# Side-chain changes in a minibinder against the PTS system fructose-specific EIIABC component

The target was the PTS system fructose-specific EIIABC component from Bacillota.

Target sequence: MKNTELINEELIEIESNATTKEEALFEVATIAYNAGRVTNKEFYYTCLLDRERESTTGFGNGFAIPHAKEDIVKEPTIIVVRLNNEVSWNSLDNKPVKMLVALAIPEKYKGITHLKLLANLSENLLEEEFRKQLLYATNKEGLCVTIKKIMEG

Starting binder sequence: QTVRLEFASKQPDGRYLFAIEYENADGRTKSGLVLIRHDPDEPEPEYLNKPNSVTGPAFEALKAAVREYLQ

Structure prediction before any mutation:
Amino acid sequence: MKNTELINEELIEIESNATTKEEALFEVATIAYNAGRVTNKEFYYTCLLDRERESTTGFGNGFAIPHAKEDIVKEPTIIVVRLNNEVSWNSLDNKPVKMLVALAIPEKYKGITHLKLLANLSENLLEEEFRKQLLYATNKEGLCVTIKKIMEG
Amino acid sequence: QTVRLEFASKQPDGRYLFAIEYENADGRTKSGLVLIRHDPDEPEPEYLNKPNSVTGPAFEALKAAVREYLQ
């Protein structure tokens, strides 16, 4: 994806007031739509909910990795939402979520692979130092640089 | 029926996390995460979490891919 940004500041919210999984996922979909990354906000939201119903994306340590691979996604995209409130996510470690790092993938993307993107993101979110950099970032710019360095480097 | 598998991490408690790509009932390619617990003394890993729609032939393909990775 040499000519496509996985993330930019328009895809980051660090002061979300969402209090439920549904509110947080709707916010993810809204951000992706407003940044021009998905062509249908409500459909993308439904896809994220459907993915959560397949199995939780809350794999622990306060993070969830909502993700969907759909035709309405224009290019591979990371969306970040940091929550002011802890939100119940039925996470595998039975702890609430404070942060979402979502991945949107086009259905017919043929590049290096969406699979490697999902695996790489998941791997990094299990690293304490990376999680701390995201949780304690004071602005969108720093958070964006941190994610780009790990995902686009 | 195929399932593509990418290793993501081995967690501190010995569980393995994989990213997968699979085809749903509509023929559309989907991605997901699979969590297993592997005990090398057991013939099969325990599947702790996977997409609900990975069943039947897709699940058999997933199991084959995981076995190959663990060997």

All structures and outcomes were computed rather than measured, with each shift in binding reflecting how a structure prediction model rated that variant's interface.

1. R28N replaced binder Arg28, which formed a salt bridge from the third strand to target Glu70. Predicted binding was essentially unchanged, and the starting design was retained. Asn28 made no lasting contact, suggesting that the bridge contributed little.

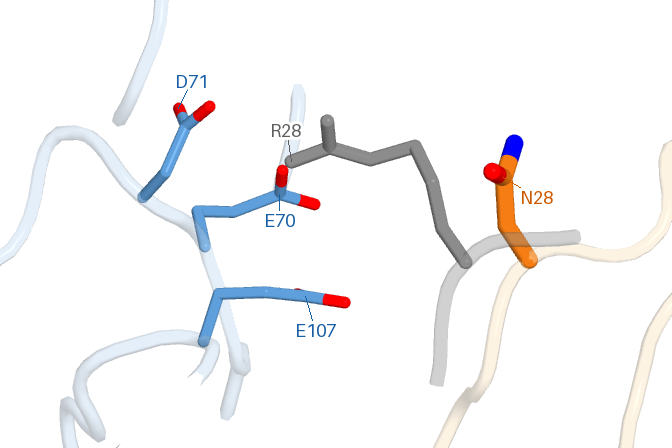
R28N near target Glu70, Asp71 and Glu107, with the old side chain in gray, the new one in orange and target residues in blue. Throughout, dashed lines are the polar contacts of just the one model drawn; the text counts only contacts that most of the models share.

2. Q11I+L33Y altered binder Gln11, which lay against target Leu126, and Leu33, which met target Phe59, His67 and Leu118. The pair was predicted to impair binding and was dropped. Ile11 still touched Leu126, while Tyr33 exchanged the leucine's partners for target Ile65 and Ser122, hydrogen bonding to the latter. Tyrosine may have been too bulky for the original site, although either change could have been responsible.

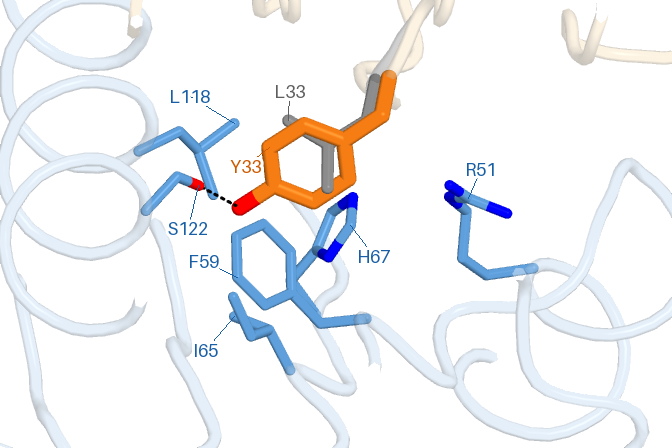
L33Y among target Phe59, Ile65, His67, Leu118 and Ser122.

3. R28E reversed the charge of the binder arginine paired with target Glu70. The modelled complex was about as stable as before, so the starting design stood. Glu28 found no steady partner, again implying that this salt bridge was dispensable.

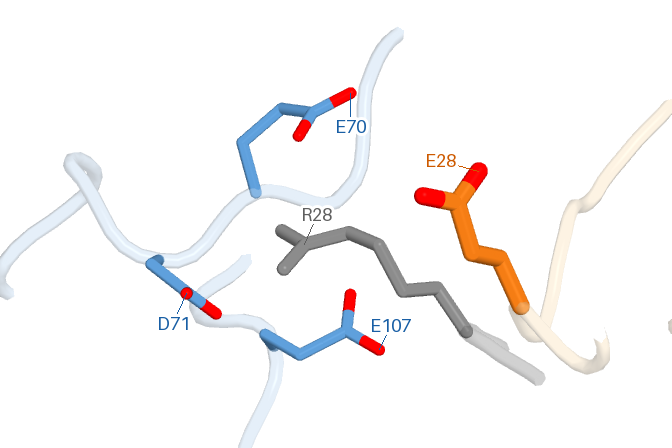
R28E beside target Glu70, Asp71 and Glu107.

4. In E6A+E21N+K50P, three binder residues changed. Glu6 had touched target Leu115, Lys116 and Ala119, forming a salt bridge with the lysine. Glu21 had paired with target Lys69 and contacted His114 and Leu115, while Lys50 had only grazed target Glu54 and Ser55. The variant was predicted to destabilize the complex and was discarded. Ala6 reached only Leu115, and Pro50 remained peripheral. Asn21 kept His114 and Leu115 and gained a hydrogen bond to the backbone of target Gly111. Losing both salt bridges was a plausible cause.

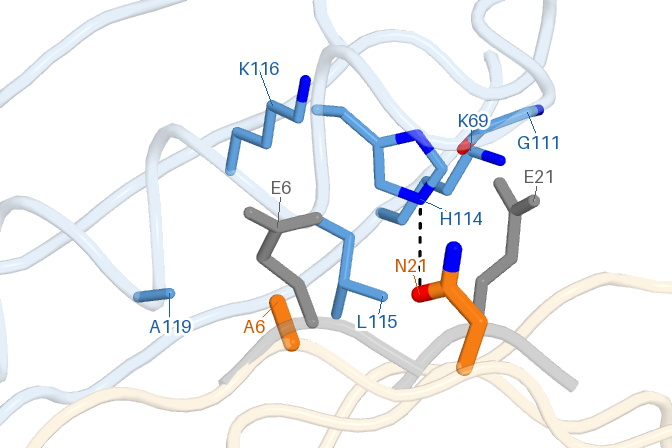
E6A+E21N with target Lys69, Gly111, His114, Leu115 and Lys116.

5. S31L+N49G replaced binder Ser31, which brushed target Arg51, His67, Lys69, His114 and Leu118 from the third strand, and Asn49, which rested on target Leu92 from the fourth. This variant was predicted to improve binding and became the best design so far. Leu31 settled against target Lys69 and Ile105, whereas Gly49 had no consistent contact. The leucine probably filled space that serine had left open, though this comparison could not separate the changes.

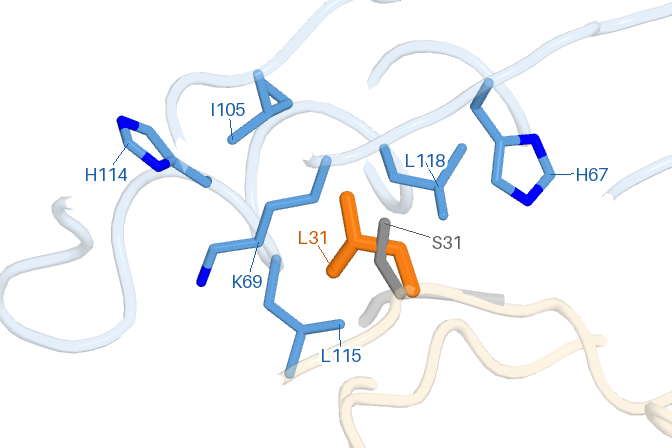
S31L among target His67, Lys69, Ile105 and Leu118.

6. Q11M+E21D+T29S was built on that design, in which binder Gln11 scarcely reached target Leu126, Glu21 paired with target Lys69 and touched Leu115, and Thr29 leaned on the same lysine. Together the changes were predicted to stabilize the complex, and all were carried forward. Met11 packed against Leu126, Asp21 kept both partners and added a hydrogen bond to target His114, and Ser29 hydrogen bonded to Lys69. These gains apparently outweighed a new close approach between binder Arg4 and the like-charged Lys69.

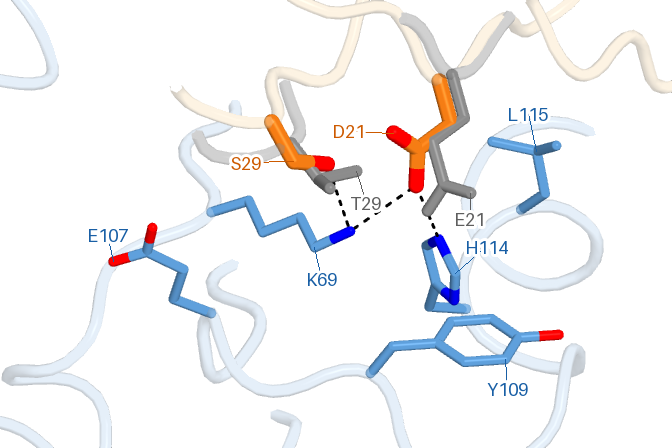
E21D+T29S near target Lys69, His114 and Leu115.

7. M11I exchanged the first-strand methionine that lay on target Leu126. Binding was predicted to be impaired, so Met11 stayed. Ile11 also touched Leu126, and binder Arg4 no longer sat close to target Lys69, so the contacts did not explain the loss. Flexible methionine may have fitted this surface better than β-branched isoleucine.

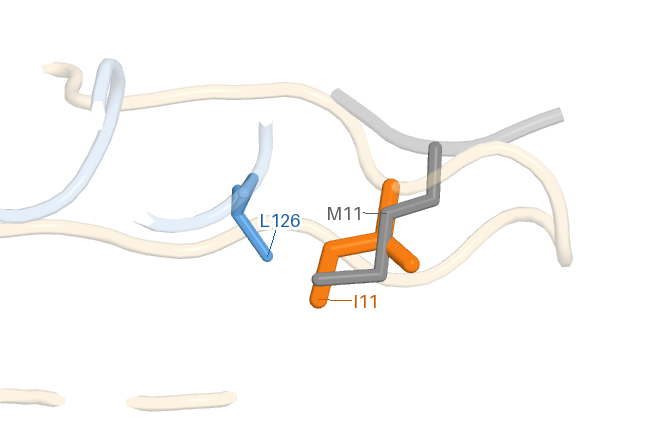
M11I beside target Leu126.

8. P51S+N52D altered a binder loop in which Pro51 rested on target Glu54 and Asn52 hydrogen bonded to the backbone of target Arg53 and Glu54. The prediction was a less stable complex, and neither change was kept. Ser51 gained a hydrogen bond to Glu54, but Asp52 hardly touched that residue, and binder Ser53 lost its backbone bond to it. Packing also shifted at binder Asp21 and Leu31. An acid placed beside Glu54, the loss of proline's rigidity, or both may have loosened the loop.

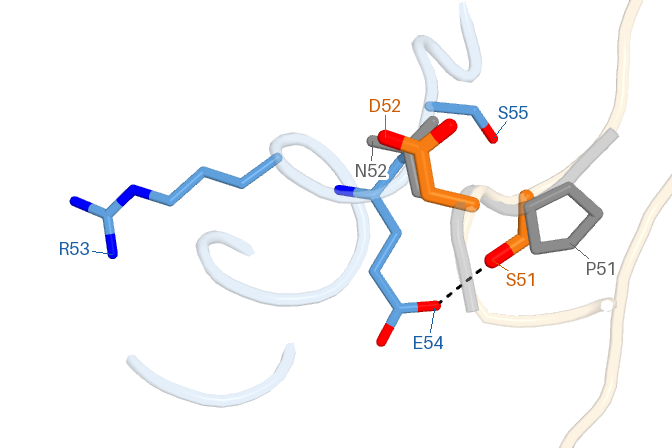
P51S+N52D alongside target Arg53, Glu54 and Ser55.

9. D21N+P51A neutralized binder Asp21, which engaged target Lys69, His114 and Leu115, and removed the proline resting on target Glu54. It was predicted to impair binding severely and was rejected. The binder could not be placed reliably, leaving no new contacts to interpret. Loss of the Lys69 salt bridge and a more flexible loop were both possible causes.

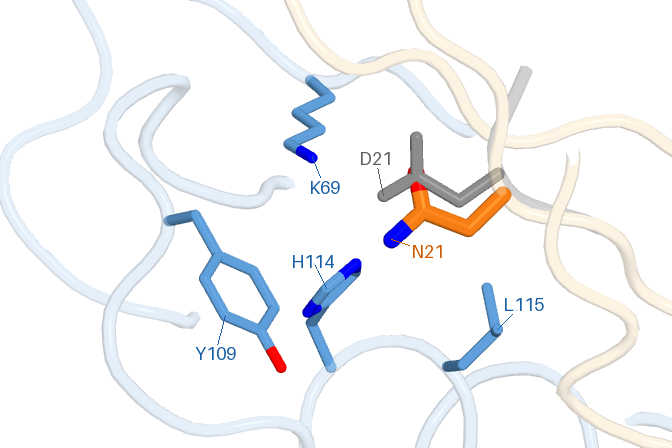
D21N, with the variant overlaid on the earlier design's pose, near target Lys69, His114 and Leu115.

10. D21L+K30R changed two salt-bridging binder residues, Asp21 opposite target Lys69 and Lys30 opposite target Glu70. Strong destabilization was predicted, and the variant was set aside. No dependable binding arrangement emerged. Because arginine preserved the charge at position 30, suspicion fell mainly on the nonpolar leucine at 21, although it was not tested alone.

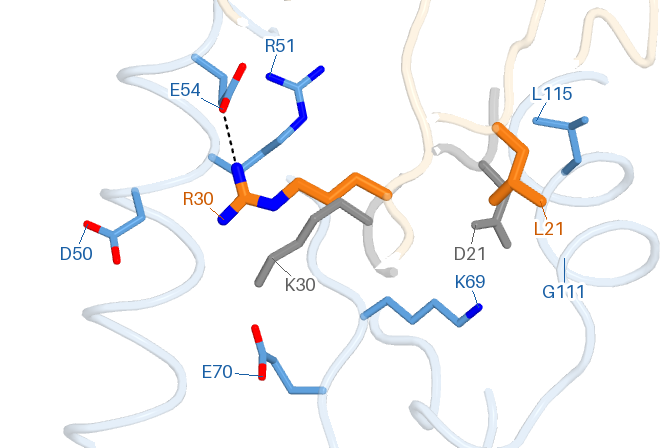
D21L+K30R with target Glu54, Lys69, Glu70 and Leu115.

11. L17A shortened a second-strand leucine in contact with target Phe59. This single change was predicted to impair binding greatly, and Leu17 was retained. Ala17 still touched Phe59, as binder Met11 now did, while binder Leu35 reached target Leu92 and binder Glu6 lost its salt bridge to target Lys116. The interface seemed to have shifted to make up for the missing hydrophobic bulk.

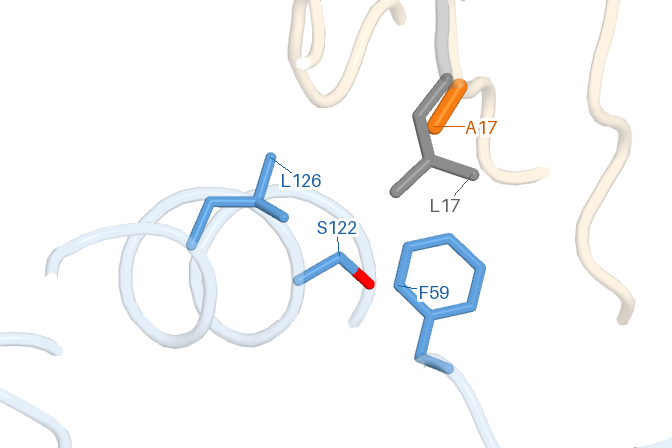
L17A near target Phe59, Ser122 and Leu126.

12. A8R+A19L enlarged two binder alanines facing a target helix, where Ala8 touched Ala119 and Ala19 touched Leu115, Leu118 and Ala119. The complex was predicted to be much less stable, so both alanines stayed. The binder's position was too uncertain for contacts to be assigned. Probably one or both larger side chains could not fit between the strands and the helix.

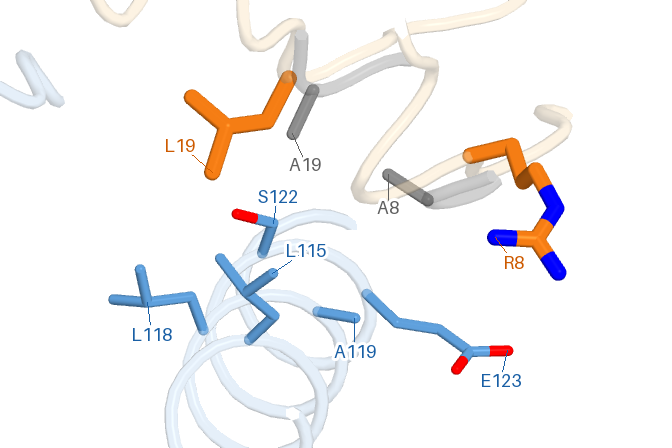
A8R+A19L facing target Leu115, Leu118, Ala119 and Glu123.

13. G49N restored the original asparagine where binder Gly49 had made no steady contact. The reversal was predicted to improve binding and gave a new best design so far. Asn49 again rested on target Leu92, and binder Arg4 was no longer close to target Lys69. The regained packing likely helped, which suggested that variant 5 had owed its gain to S31L.

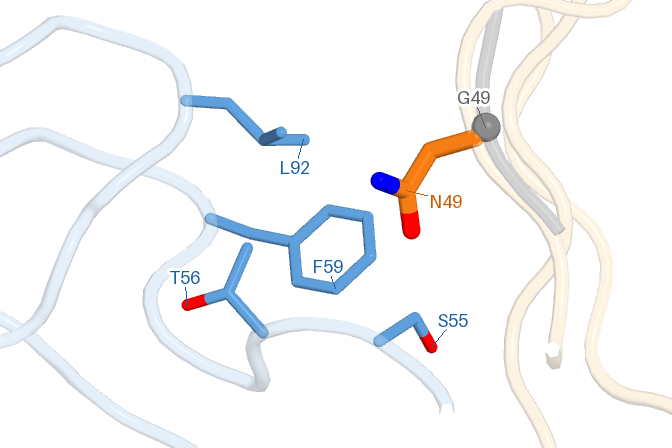
G49N near target Thr56, Phe59 and Leu92.

14. D21E+R28E changed binder Asp21, then contacting target Lys69 and Leu115, and Arg28, then bridging to target Glu70 and Glu107. No appreciable difference in binding was predicted, and the pair was not adopted. Glu21 kept the Lys69 salt bridge but lost Leu115, and Glu28 had no persistent contact. Either acid therefore appeared adequate at position 21, while the Arg28 bridges again seemed expendable.

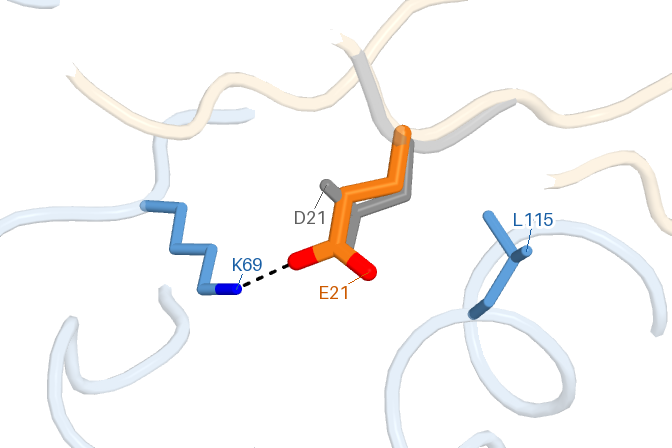
D21E beside target Lys69 and Leu115.

15. A19H put an imidazole ring where binder Ala19 met target Leu115, Leu118 and Ala119. It was predicted to destabilize the complex substantially and was not kept. His19 hydrogen bonded to target Ser122 and the Leu118 backbone but lost Leu115, while binder Leu33 parted from target Phe59 and Leu118. The ring presumably displaced neighbouring hydrophobic contacts, at a cost the new bonds could not repay.

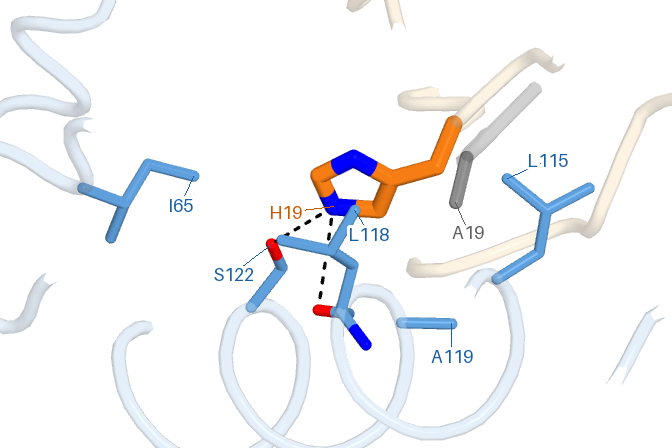
A19H among target Leu115, Leu118, Ala119 and Ser122.

16. N52F replaced the loop asparagine that hydrogen bonded to the backbone of target Arg53 and Glu54. Predicted binding fell sharply, and Asn52 remained. Phe52 held no steady contact, binder Leu17 moved from target Phe59 to Ser122 and Leu126, and binder Lys30 switched from target Glu70 to Glu54. Together with variant 8, this suggested that the neutral amide anchored the loop and helped orient the binder.

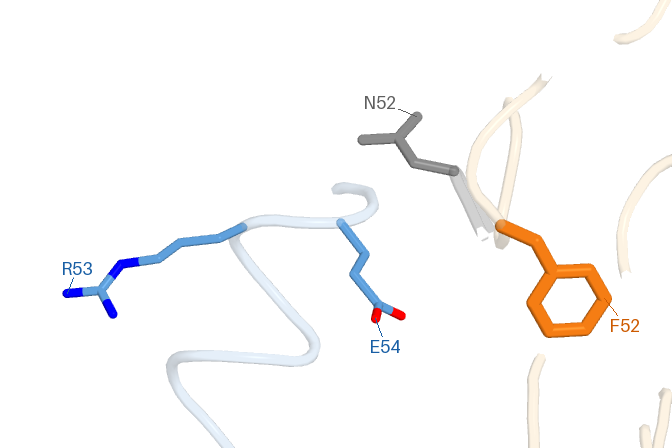
N52F beside target Arg53 and Glu54.

17. E6Q+A19F+L33V altered binder Glu6, the salt-bridge partner of target Lys116; Ala19, set against the same helix; and Leu33, which met target Phe59, His67 and Leu118. The combination was predicted to impair binding severely and was discarded. Gln6 kept its packing without the bridge, Phe19 lost target Leu115 while reaching Phe59 and Ser122, and Val33 retained only Phe59. Crowding at position 19 would fit variants 12 and 15, although the other changes may have contributed.

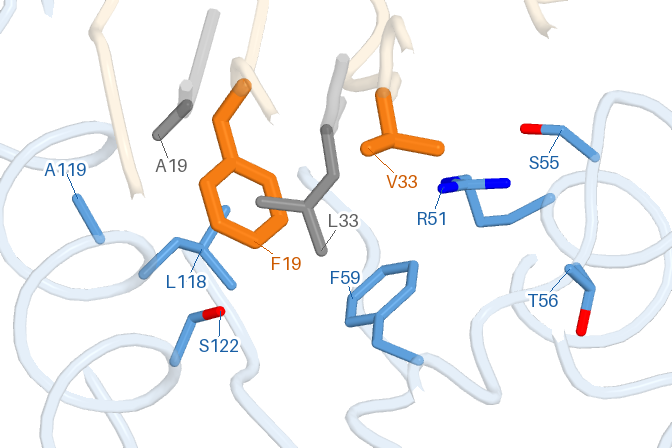
A19F+L33V with target Phe59, Leu118, Ala119 and Ser122.

The best design overall was variant 13, which differed from the start by Q11M+E21D+T29S+S31L. It was predicted to bind far better than the starting design, with a confidently modelled interface.

Final binder sequence: QTVRLEFASKMPDGRYLFAIDYENADGRSKLGLVLIRHDPDEPEPEYLNKPNSVTGPAFEALKAAVREYLQ

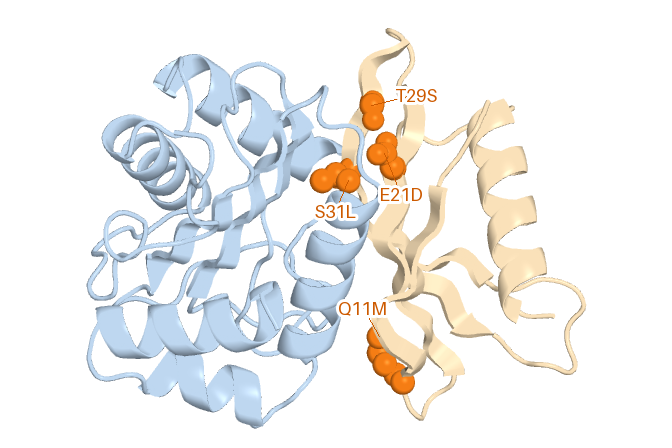
The final complex, with the target in pale blue, the binder in pale orange and the side chains of Q11M+E21D+T29S+S31L as orange spheres.

Overall, the predictions favored closely fitted nonpolar side chains on the binder's strands. The clearest cases were leucine at 17 against target Phe59, a small alanine at 19 against the helix bearing target Leu115, Leu118 and Ala119, and methionine rather than isoleucine at 11 against target Leu126. Combined changes gave less direct support to binder Ala8, Leu31 and Leu33.

Among polar residues, the predictions favored binder Asn49 against target Leu92 and binder Asn52 bonded to the target backbone at Arg53 and Glu54. More tentatively, they favored an acid at 21 and serine at 29 beside target Lys69, glutamate at 6 opposite target Lys116, and proline at 51. Position 28 tolerated positive, neutral and negative side chains. The changes to avoid, by these predictions, were adding bulk at 19, trimming Leu17, replacing Asn52 and, probably, removing the negative charge at 21.